# An antibody Fv against a DUF5405 family protein

The target was a DUF5405 family protein from Enterobacterales, possibly just one domain of it. The binding site spanned strands and a neighbouring helical surface.

Target sequence: MRLDIDDRYAITRYKDDYVLNAITSGEHGEPRLAVLAIYQTRVELVSDLLNHATRRAGLADIPALIAETQRLAELCQRAFALPTL

Starting Fv: VH: EVQLVESGGGLVQPGGSLRLSCAASGFTFSRRAMTWVRQAPGKGLEWIGYIVILNGDTYYASWAKSRSTISRDTSKNTVYLQMGSLRAEDMAVYYCARHGEGVLDYIDAWGQGTTVTVSS VL: AIRMTQSPSSFSASTGDRVTITCQASESIGDDLSWYQQKPGKAPKLLIYYANRLQSGVPSRFSGSGSGTDFTLTISSLQPEDFATYYCAQFDYYSSFRTVFGGGTKVEIK

Computed backbone of the complex, before any changes:
Amino acid sequence: MRLDIDDRYAITRYKDDYVLNAITSGEHGEPRLAVLAIYQTRVELVSDLLNHATRRAGLADIPALIAETQRLAELCQRAFALPTL
Amino acid sequence: EVQLVESGGGLVQPGGSLRLSCAASGFTFSRRAMTWVRQAPGKGLEWIGYIVILNGDTYYASWAKSRSTISRDTSKNTVYLQMGSLRAEDMAVYYCARHGEGVLDYIDAWGQGTTVTVSS
Amino acid sequence: AIRMTQSPSSFSASTGDRVTITCQASESIGDDLSWYQQKPGKAPKLLIYYANRLQSGVPSRFSGSGSGTDFTLTISSLQPEDFATYYCAQFDYYSSFRTVFGGGTKVEIK
Repeated sequence: MRLDIDDRYAITRYKDDYVLNAITSGEHGEPRLAVLAIYQTRVELVSDLLNHATRRAGLADIPALIAETQRLAELCQRAFALPTL
Repeated sequence: EVQLVESGGGLVQPGGSLRLSCAASGFTFSRRAMTWVRQAPGKGLEWIGYIVILNGDTYYASWAKSRSTISRDTSKNTVYLQMGSLRAEDMAVYYCARHGEGVLDYIDAWGQGTTVTVSS
Repeated sequence: AIRMTQSPSSFSASTGDRVTITCQASESIGDDLSWYQQKPGKAPKLLIYYANRLQSGVPSRFSGSGSGTDFTLTISSLQPEDFATYYCAQFDYYSSFRTVFGGGTKVEIK
């Protein structure tokens, strides 16, 4: 069971845990999921995803940083509204 | 508290192999990644590879990939390193280490190490 | 693969000195850099993660700075227990899931 947040991140489940994954390429260019983090709750996952993505992006412009944070938060909200999680 | 206890070090012959164990306690094992790092006498730290405990996925340094296997036994909270075709340059202290909680991008705990000596 | 270059490789200093150690990545790594302290015969210990975040229990005289390719560990007033070897490390969790250590910087008593 997989829910894509955008073209960079996907959420999967392993038993009762939420798994945050990077969408990446394998050695031969094939699509792969690589585990970034494992959480008990959705709140923990969303909090760390927002921090990770904004920290990694290296955005120097504060309006751009806020816009990216808002975009990712909205994508997470839509993803968790789906009944498949 | 958090403990990482390596074992299985000792004297090995050139061309032989090693099998090291790392027993973990004091934390939720299944939510972590674990890494092996070695240090030859008088040298720096050298990453060998790591394992995501949840699903068993492994990643290796390019030099280690052909002769190393990292595995885990979740029922024993234990990570293993097997390495074959040993040479003198494999003589080192071998450390087991744990990655941080949440995003798996730093090491937050280290074992005390186990020493592997390669004889002639 | 990413290479991490530490400088200097070693130096002598006195208690009370301000000490600066640098680490340079061969390509941009954002803030995915950590600093470790190792005393002879002991395991390494985490000091700094995400370039500038102080690990719990680490004295405030330690600080980290930098992003991208150039990173600095600073000890504002060197104490006797700070004579050790310091390593930077990068973990590439975006593309390869590999860890790379710098060569180390040994801080010796003058």

Residues are numbered sequentially along each chain, not by an antibody scheme. All structures and shifts in binding were computed, and none was checked by measurement. Each trial was compared with the parent, the best design up to that point, and its changes were dropped unless they improved on it.

## CDR-H1, CDR-H2 and light-chain position 94

Trial 1 combined heavy-chain R31Y and V52I, and the predicted grip on the target loosened. In the parent, R31 formed a salt bridge with target D17 and lay against I38 and Q40, while V52 rested on target V35. Tyrosine cannot supply arginine's charge, a possible cost, but the variant could not be placed reliably, so its contacts were unknown.

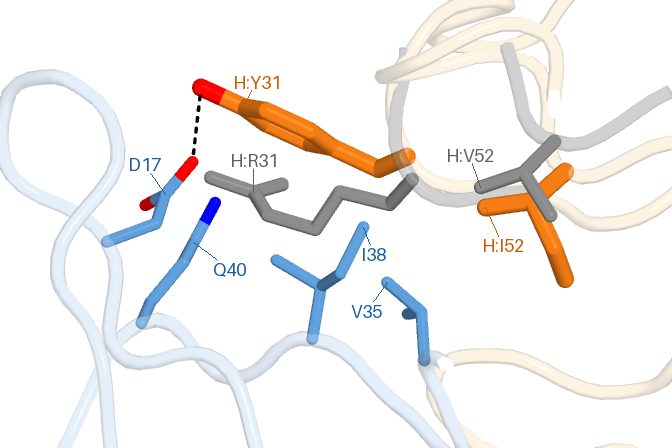
Heavy-chain R31Y and V52I near target D17, V35, I38 and Q40, with old side chains gray, new ones orange and target residues blue. Throughout, dashed lines are the polar contacts of just the one model drawn; some don't hold up in repeat predictions, and the text doesn't count them.

Trial 2 paired heavy-chain R31Y with light-chain Y94G, and the computed verdict was destabilizing for binding. Besides removing the charge opposite target D17, it deleted the ring that had leaned on target R56. The binding geometry was again uncertain, and either change could have been responsible.

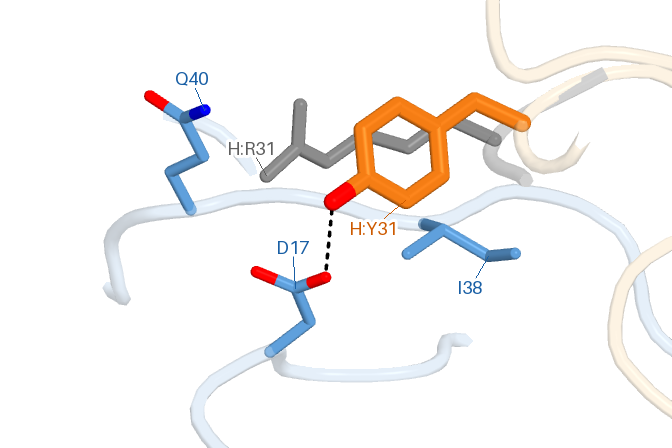
Heavy-chain R31Y beside target D17, I38 and Q40.

In trial 3, light-chain Y94F alone was predicted to be about binding-neutral. Phenylalanine kept tyrosine's contact with target R56 and also reached H52, suggesting that the hydroxyl contributed little here. The parent stayed as it was.

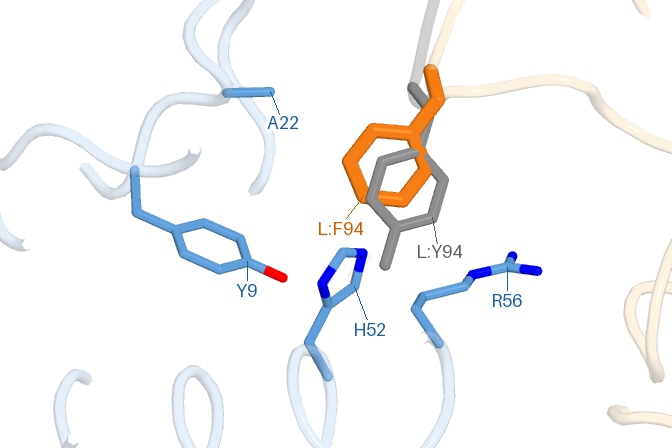
Light-chain Y94F among target Y9, A22, H52 and R56.

Trial 4 introduced heavy-chain L54E and light-chain Y94P, and the modelled hold weakened. L54 had sat against target Y14 and I38, a largely nonpolar patch likely to suit a carboxylate poorly. Proline removed the ring beside target R56 and would constrain the loop. With no dependable model of the complex, both explanations remained tentative.

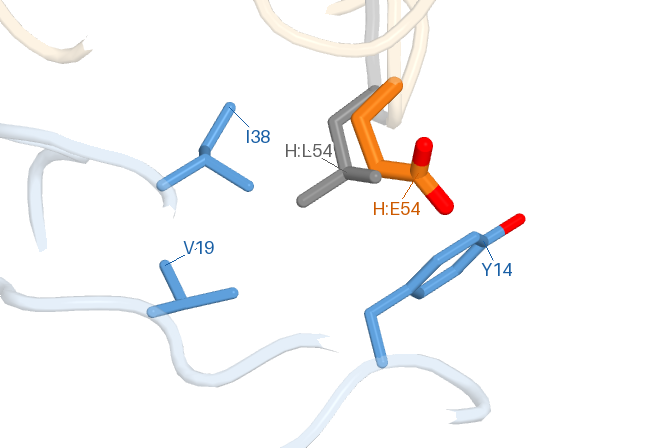
Heavy-chain L54E, laid onto the earlier design's pose, with target Y14, V19 and I38.

## CDR-H2, CDR-H3 and the light-chain loops

Trial 5 made heavy-chain Y59E and light-chain D31E, which were computed to stabilize binding. Y59 had only brushed target R32 and A34, and E59 made no lasting contact. D31 had a salt bridge with target R55, which E31 merely grazed. Light-chain Y94 picked up target R8, but the contacts did not readily explain the gain. Both changes entered the parent.

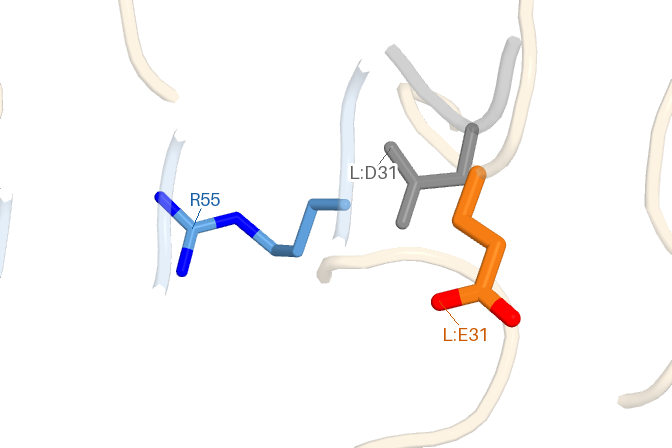
Light-chain D31E next to target R55.

In trial 6, heavy-chain L54I with light-chain D32Y and Y94Q was a predicted loss for binding. I54 retained target Y14 and I38 and added a backbone hydrogen bond to Y14. D32 had scarcely reached target R56, whereas Y32 lay against R55 and R56 and hydrogen-bonded to H52. Q94, however, lost Y94's close contact with target R8 and R56. That loss, or the removal of an acid near arginines, may have outweighed the new bonds.

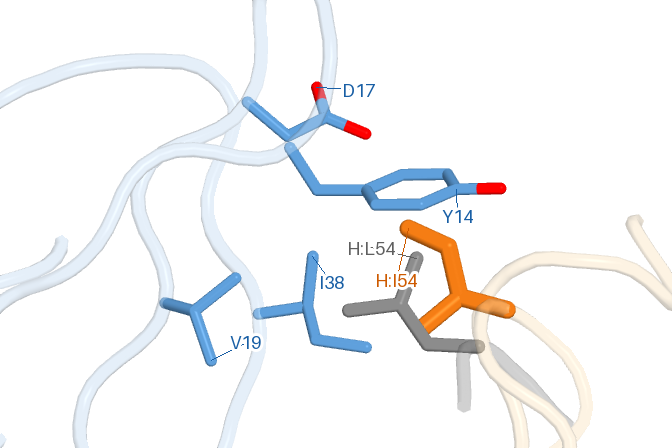
Heavy-chain L54I with target Y14, D17, V19 and I38.

Trial 7 brought together heavy-chain V52R and L104R and light-chain E31D, and the predicted grip tightened greatly. R52 kept valine's contact with target V35 and added a hydrogen bond to the backbone of L36. D31 restored the salt bridge with target R55. R104 had no consistent partner, where leucine had skimmed target V35 and L36.

The Fv also shifted. Heavy-chain L54 met target V19, heavy-chain D57 paired with target R32, and the heavy-chain V103 backbone hydrogen-bonded to target D48, while light-chain Y94 left target R8. The gain plausibly came from this whole rearrangement and could not be assigned to one change. The variant became the parent.

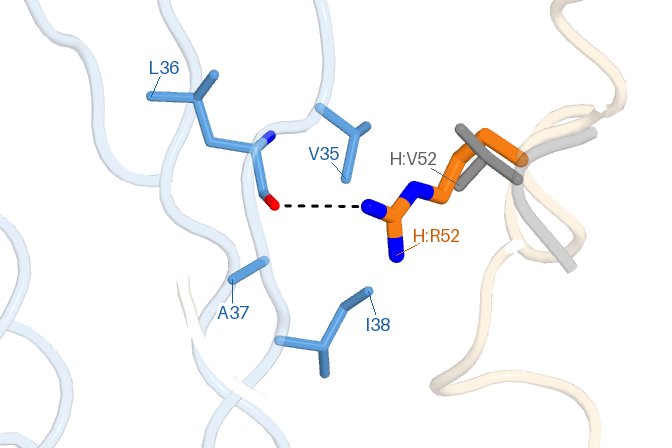
Heavy-chain V52R alongside target V35, L36, A37 and I38.

## CDR-L3 and heavy-chain position 31

Trial 8 tested light-chain Y93L and F97I, with a computed verdict of strongly destabilizing. Y93 had lightly touched target L36 and H52, and F97 had covered A34 and L36. Neither replacement stayed in contact, perhaps for lack of reach. Light-chain Y94 moved from target H52 to A22 and L36, and heavy-chain D57 lost its salt bridge with target R32.

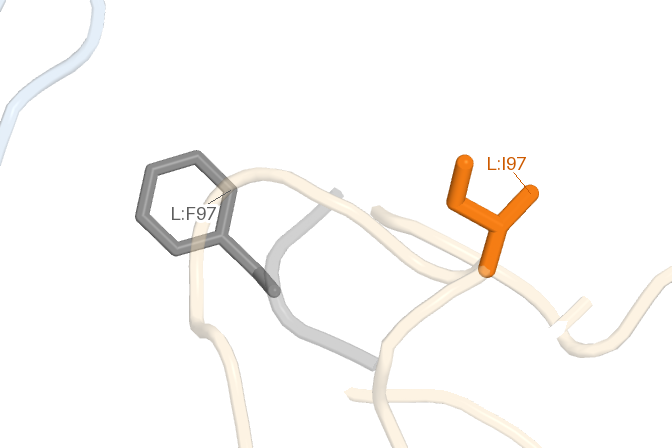
Light-chain F97I, with the old binder laid onto the new pose and no target residue near enough to draw.

In trial 9, heavy-chain R31Y with light-chain Y94G and F97P was a large predicted loss. Y31 lay against target Y14, D17 and I38, with a hydrogen bond to D17 replacing the salt bridge. G94 gave up target H52 and R56, and P97 gave up A34 and L36. New salt bridges, from heavy-chain R104 to target D48 and heavy-chain D105 to target R56, apparently did not compensate.

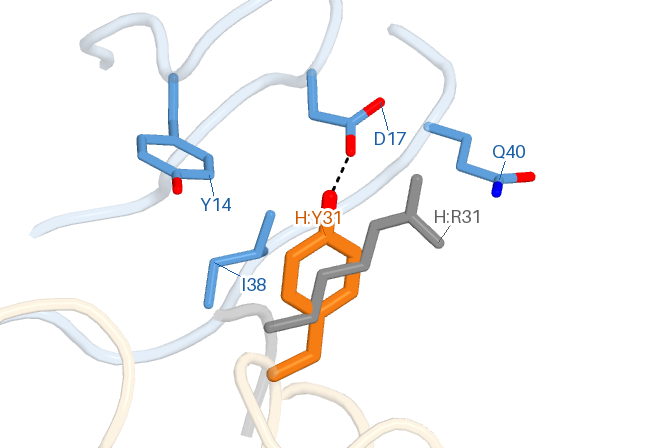
Heavy-chain R31Y with target Y14, D17, I38 and Q40.

## CDR-L1 and target R55

Trial 10 combined light-chain D31Y and Y94F, and the modelled grip loosened sharply. Y31 lay against target R55 but could not reproduce aspartate's salt bridge. F94 kept target H52 and exchanged R56 for Y9. Since Y94F alone had been neutral, D31Y was the likelier cause, although that test had used an earlier parent.

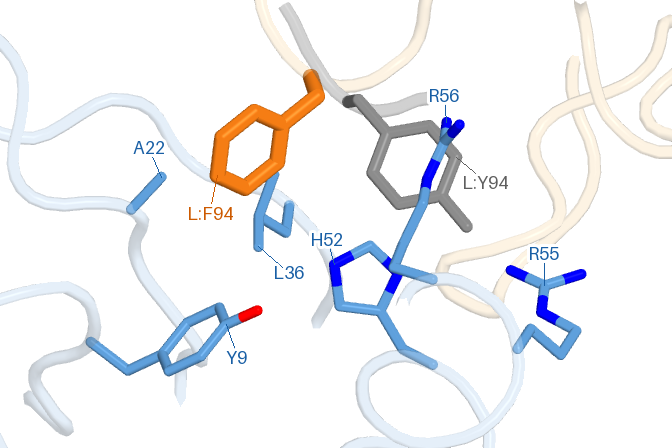
Light-chain Y94F among target Y9, A22, L36, H52, R55 and R56.

Trial 11 made heavy-chain S30Q and light-chain D31Q and D32A, which were computed to destabilize binding greatly. Q30, like serine, only skimmed target I38. Q31 lost the salt bridge with target R55, and A32 grazed R56 where D32 had grazed R55. Heavy-chain R104 gained target L36, but heavy-chain V103 lost its packing against target D48. Removing both acids beside these arginines probably weakened the charge attraction.

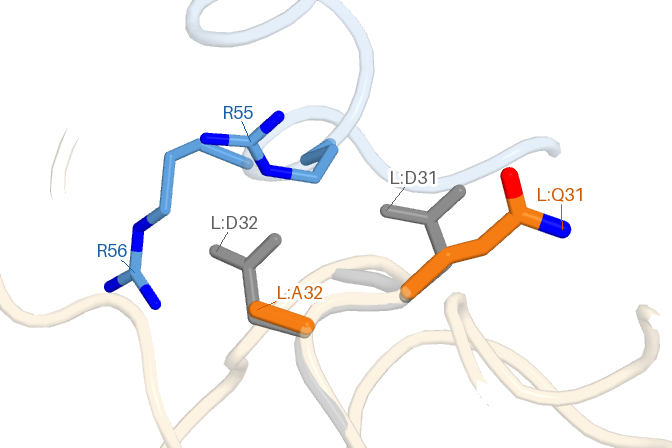
Light-chain D31Q and D32A near target R55 and R56, with the old binder laid onto the new pose.

## The heavy-chain loops and the target helix

In trial 12, heavy-chain R52K and G102S with light-chain Y94Q amounted to a large predicted loss. K52 preserved arginine's contacts with target V35 and the L36 backbone, and S102, like glycine, sat loosely near target L36, A37 and D48. The clearest difference was Q94, which left target H52 and hardly reached R56. As in trial 6, glutamine seemed a poor substitute for the ring, though it was never tested alone.

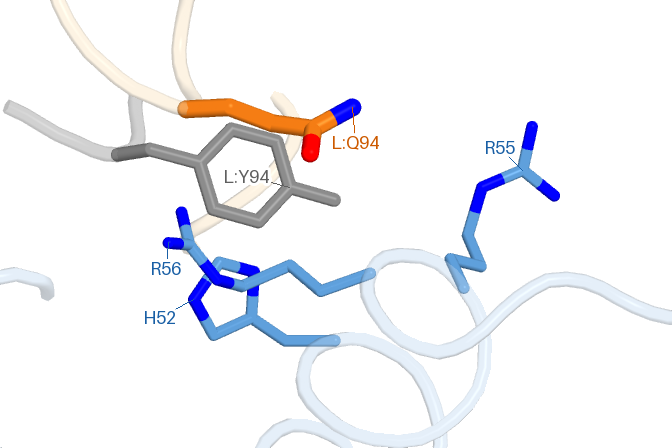
Light-chain Y94Q facing target H52, R55 and R56.

Trial 13 paired heavy-chain R31Y with light-chain Y93H, and the predicted hold slackened. Y31 kept target I38 but lost Q40 and traded the D17 salt bridge for a hydrogen bond. H93 engaged more closely than tyrosine had, hydrogen-bonding to target H52 and R55. Light-chain F97, however, came away from target A34 and L36, so the local gains may have been outweighed.

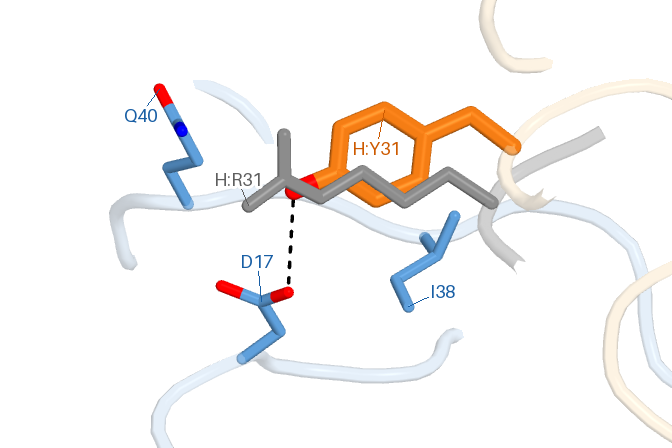
Heavy-chain R31Y shown with target D17, I38 and Q40.

Trial 14 introduced heavy-chain R31W and V103F and light-chain D31F, and the computed verdict was strongly destabilizing. The changes removed the charged partners of target D17 and R55 and enlarged a valine already lying against target D48 and H52. Lost charge pairing and crowding were both plausible, but the variant's placement was too uncertain to tell.

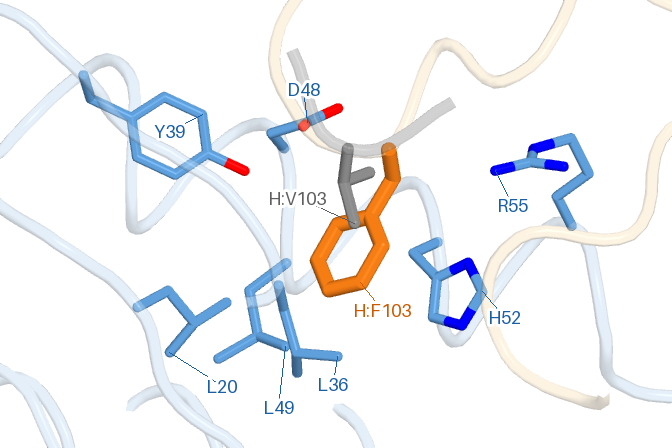
Heavy-chain V103F among target L20, L36, Y39, D48, L49, H52 and R55.

## Around target H52, R55 and R56

In trial 15, light-chain Y94L alone was a predicted gain for binding. Leucine kept tyrosine's contacts with target H52 and R56 and added R55, although light-chain F97 lost target A34. The position evidently did not require a ring, and a sizeable nonpolar group may have suited the histidine face and arginine stems. L94 was carried forward.

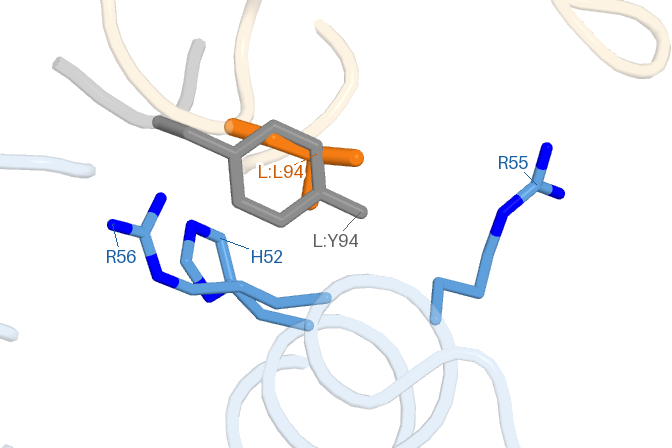
Light-chain Y94L against target H52, R55 and R56.

Trial 16 combined heavy-chain E59Y and light-chain L94F, and the modelled grip tightened. F94 retained target H52, R55 and R56 and added a backbone hydrogen bond to R56. Y59 brushed target R32 and A34, where glutamate had made no lasting contact. Heavy-chain R104 settled against target R55, and heavy-chain L54 left target V35. Phenylalanine may have fitted better here than in trial 3, but Y59 could have contributed too. Both changes passed into the parent.

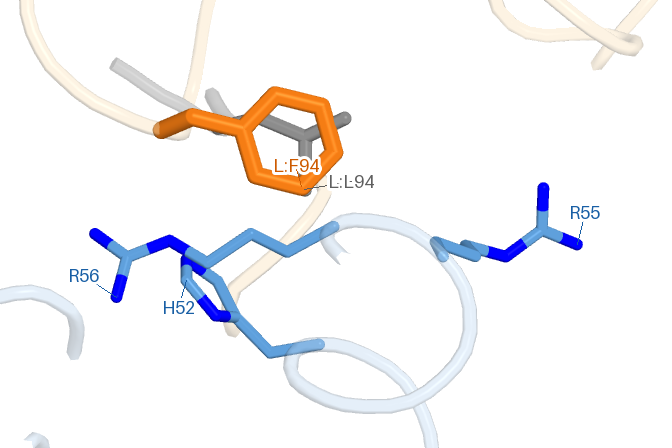
Light-chain L94F against target H52, R55 and R56.

Trial 17 made heavy-chain L54F and V103P and light-chain D31E, which were computed to be strongly destabilizing. The Fv shifted, and F54 added target V35 to leucine's Y14, V19 and I38. P103, lacking a backbone NH, lost valine's hydrogen bond to target D48 and its contact with H52, though it touched N51 and bonded to R55. E31 lost target R55, as did light-chain F94 and heavy-chain R104, while heavy-chain D105 gained a salt bridge there. D31E had been part of a gain in trial 5, so any cost probably depended on the pose or the accompanying changes.

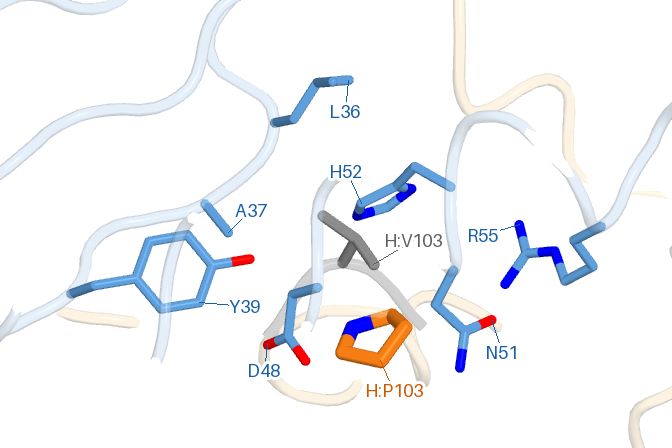
Heavy-chain V103P with target L36, A37, Y39, D48, N51, H52 and R55.

## The whole interface

The best design came from trial 16. It differed from the start by heavy-chain V52R and L104R and light-chain Y94F, and was predicted to bind far better, with a confidently modelled interface.

Final Fv: VH: EVQLVESGGGLVQPGGSLRLSCAASGFTFSRRAMTWVRQAPGKGLEWIGYIRILNGDTYYASWAKSRSTISRDTSKNTVYLQMGSLRAEDMAVYYCARHGEGVRDYIDAWGQGTTVTVSS VL: AIRMTQSPSSFSASTGDRVTITCQASESIGDDLSWYQQKPGKAPKLLIYYANRLQSGVPSRFSGSGSGTDFTLTISSLQPEDFATYYCAQFDYFSSFRTVFGGGTKVEIK

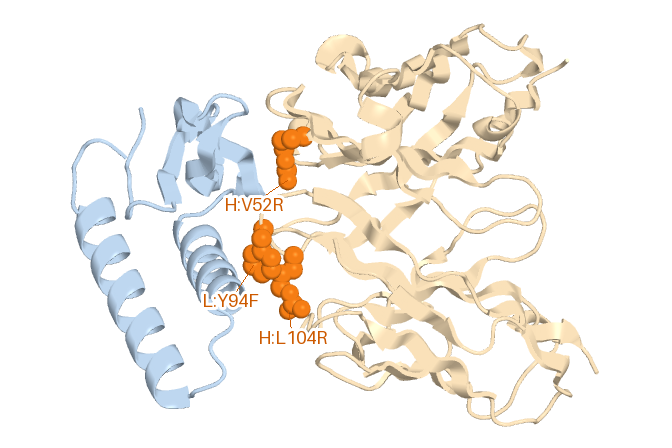
The final complex, with the target pale blue, the binder pale orange and side chains that differ from the start as orange spheres.

Along the target's strands, the predictions favored complementary charges around a nonpolar patch. Heavy-chain R31 paired with target D17, and heavy-chain D57 with target R32. Heavy-chain L54 covered target Y14, V19 and I38, while heavy-chain R52 lay along V35 and bonded to the L36 backbone. Light-chain F97 also rested on target L36.

At the helix, they favored aspartates at light-chain 31 and 32 opposite target R55, tyrosine at light-chain 93 against H52, and phenylalanine or leucine at light-chain 94 across H52, R55 and R56. Heavy-chain V103 provided a compact side chain and a backbone bond to target D48. Heavy-chain R104 sat near the like charge of target R55, and its own value was never established.

The predictions argued against aromatics at heavy-chain 31, uncharged residues at light-chain 31, glycine, proline or glutamine at light-chain 94, loss of the ring at light-chain 97, and phenylalanine or proline at heavy-chain 103. All of these were tested alongside other changes, so they indicate risks rather than isolated effects.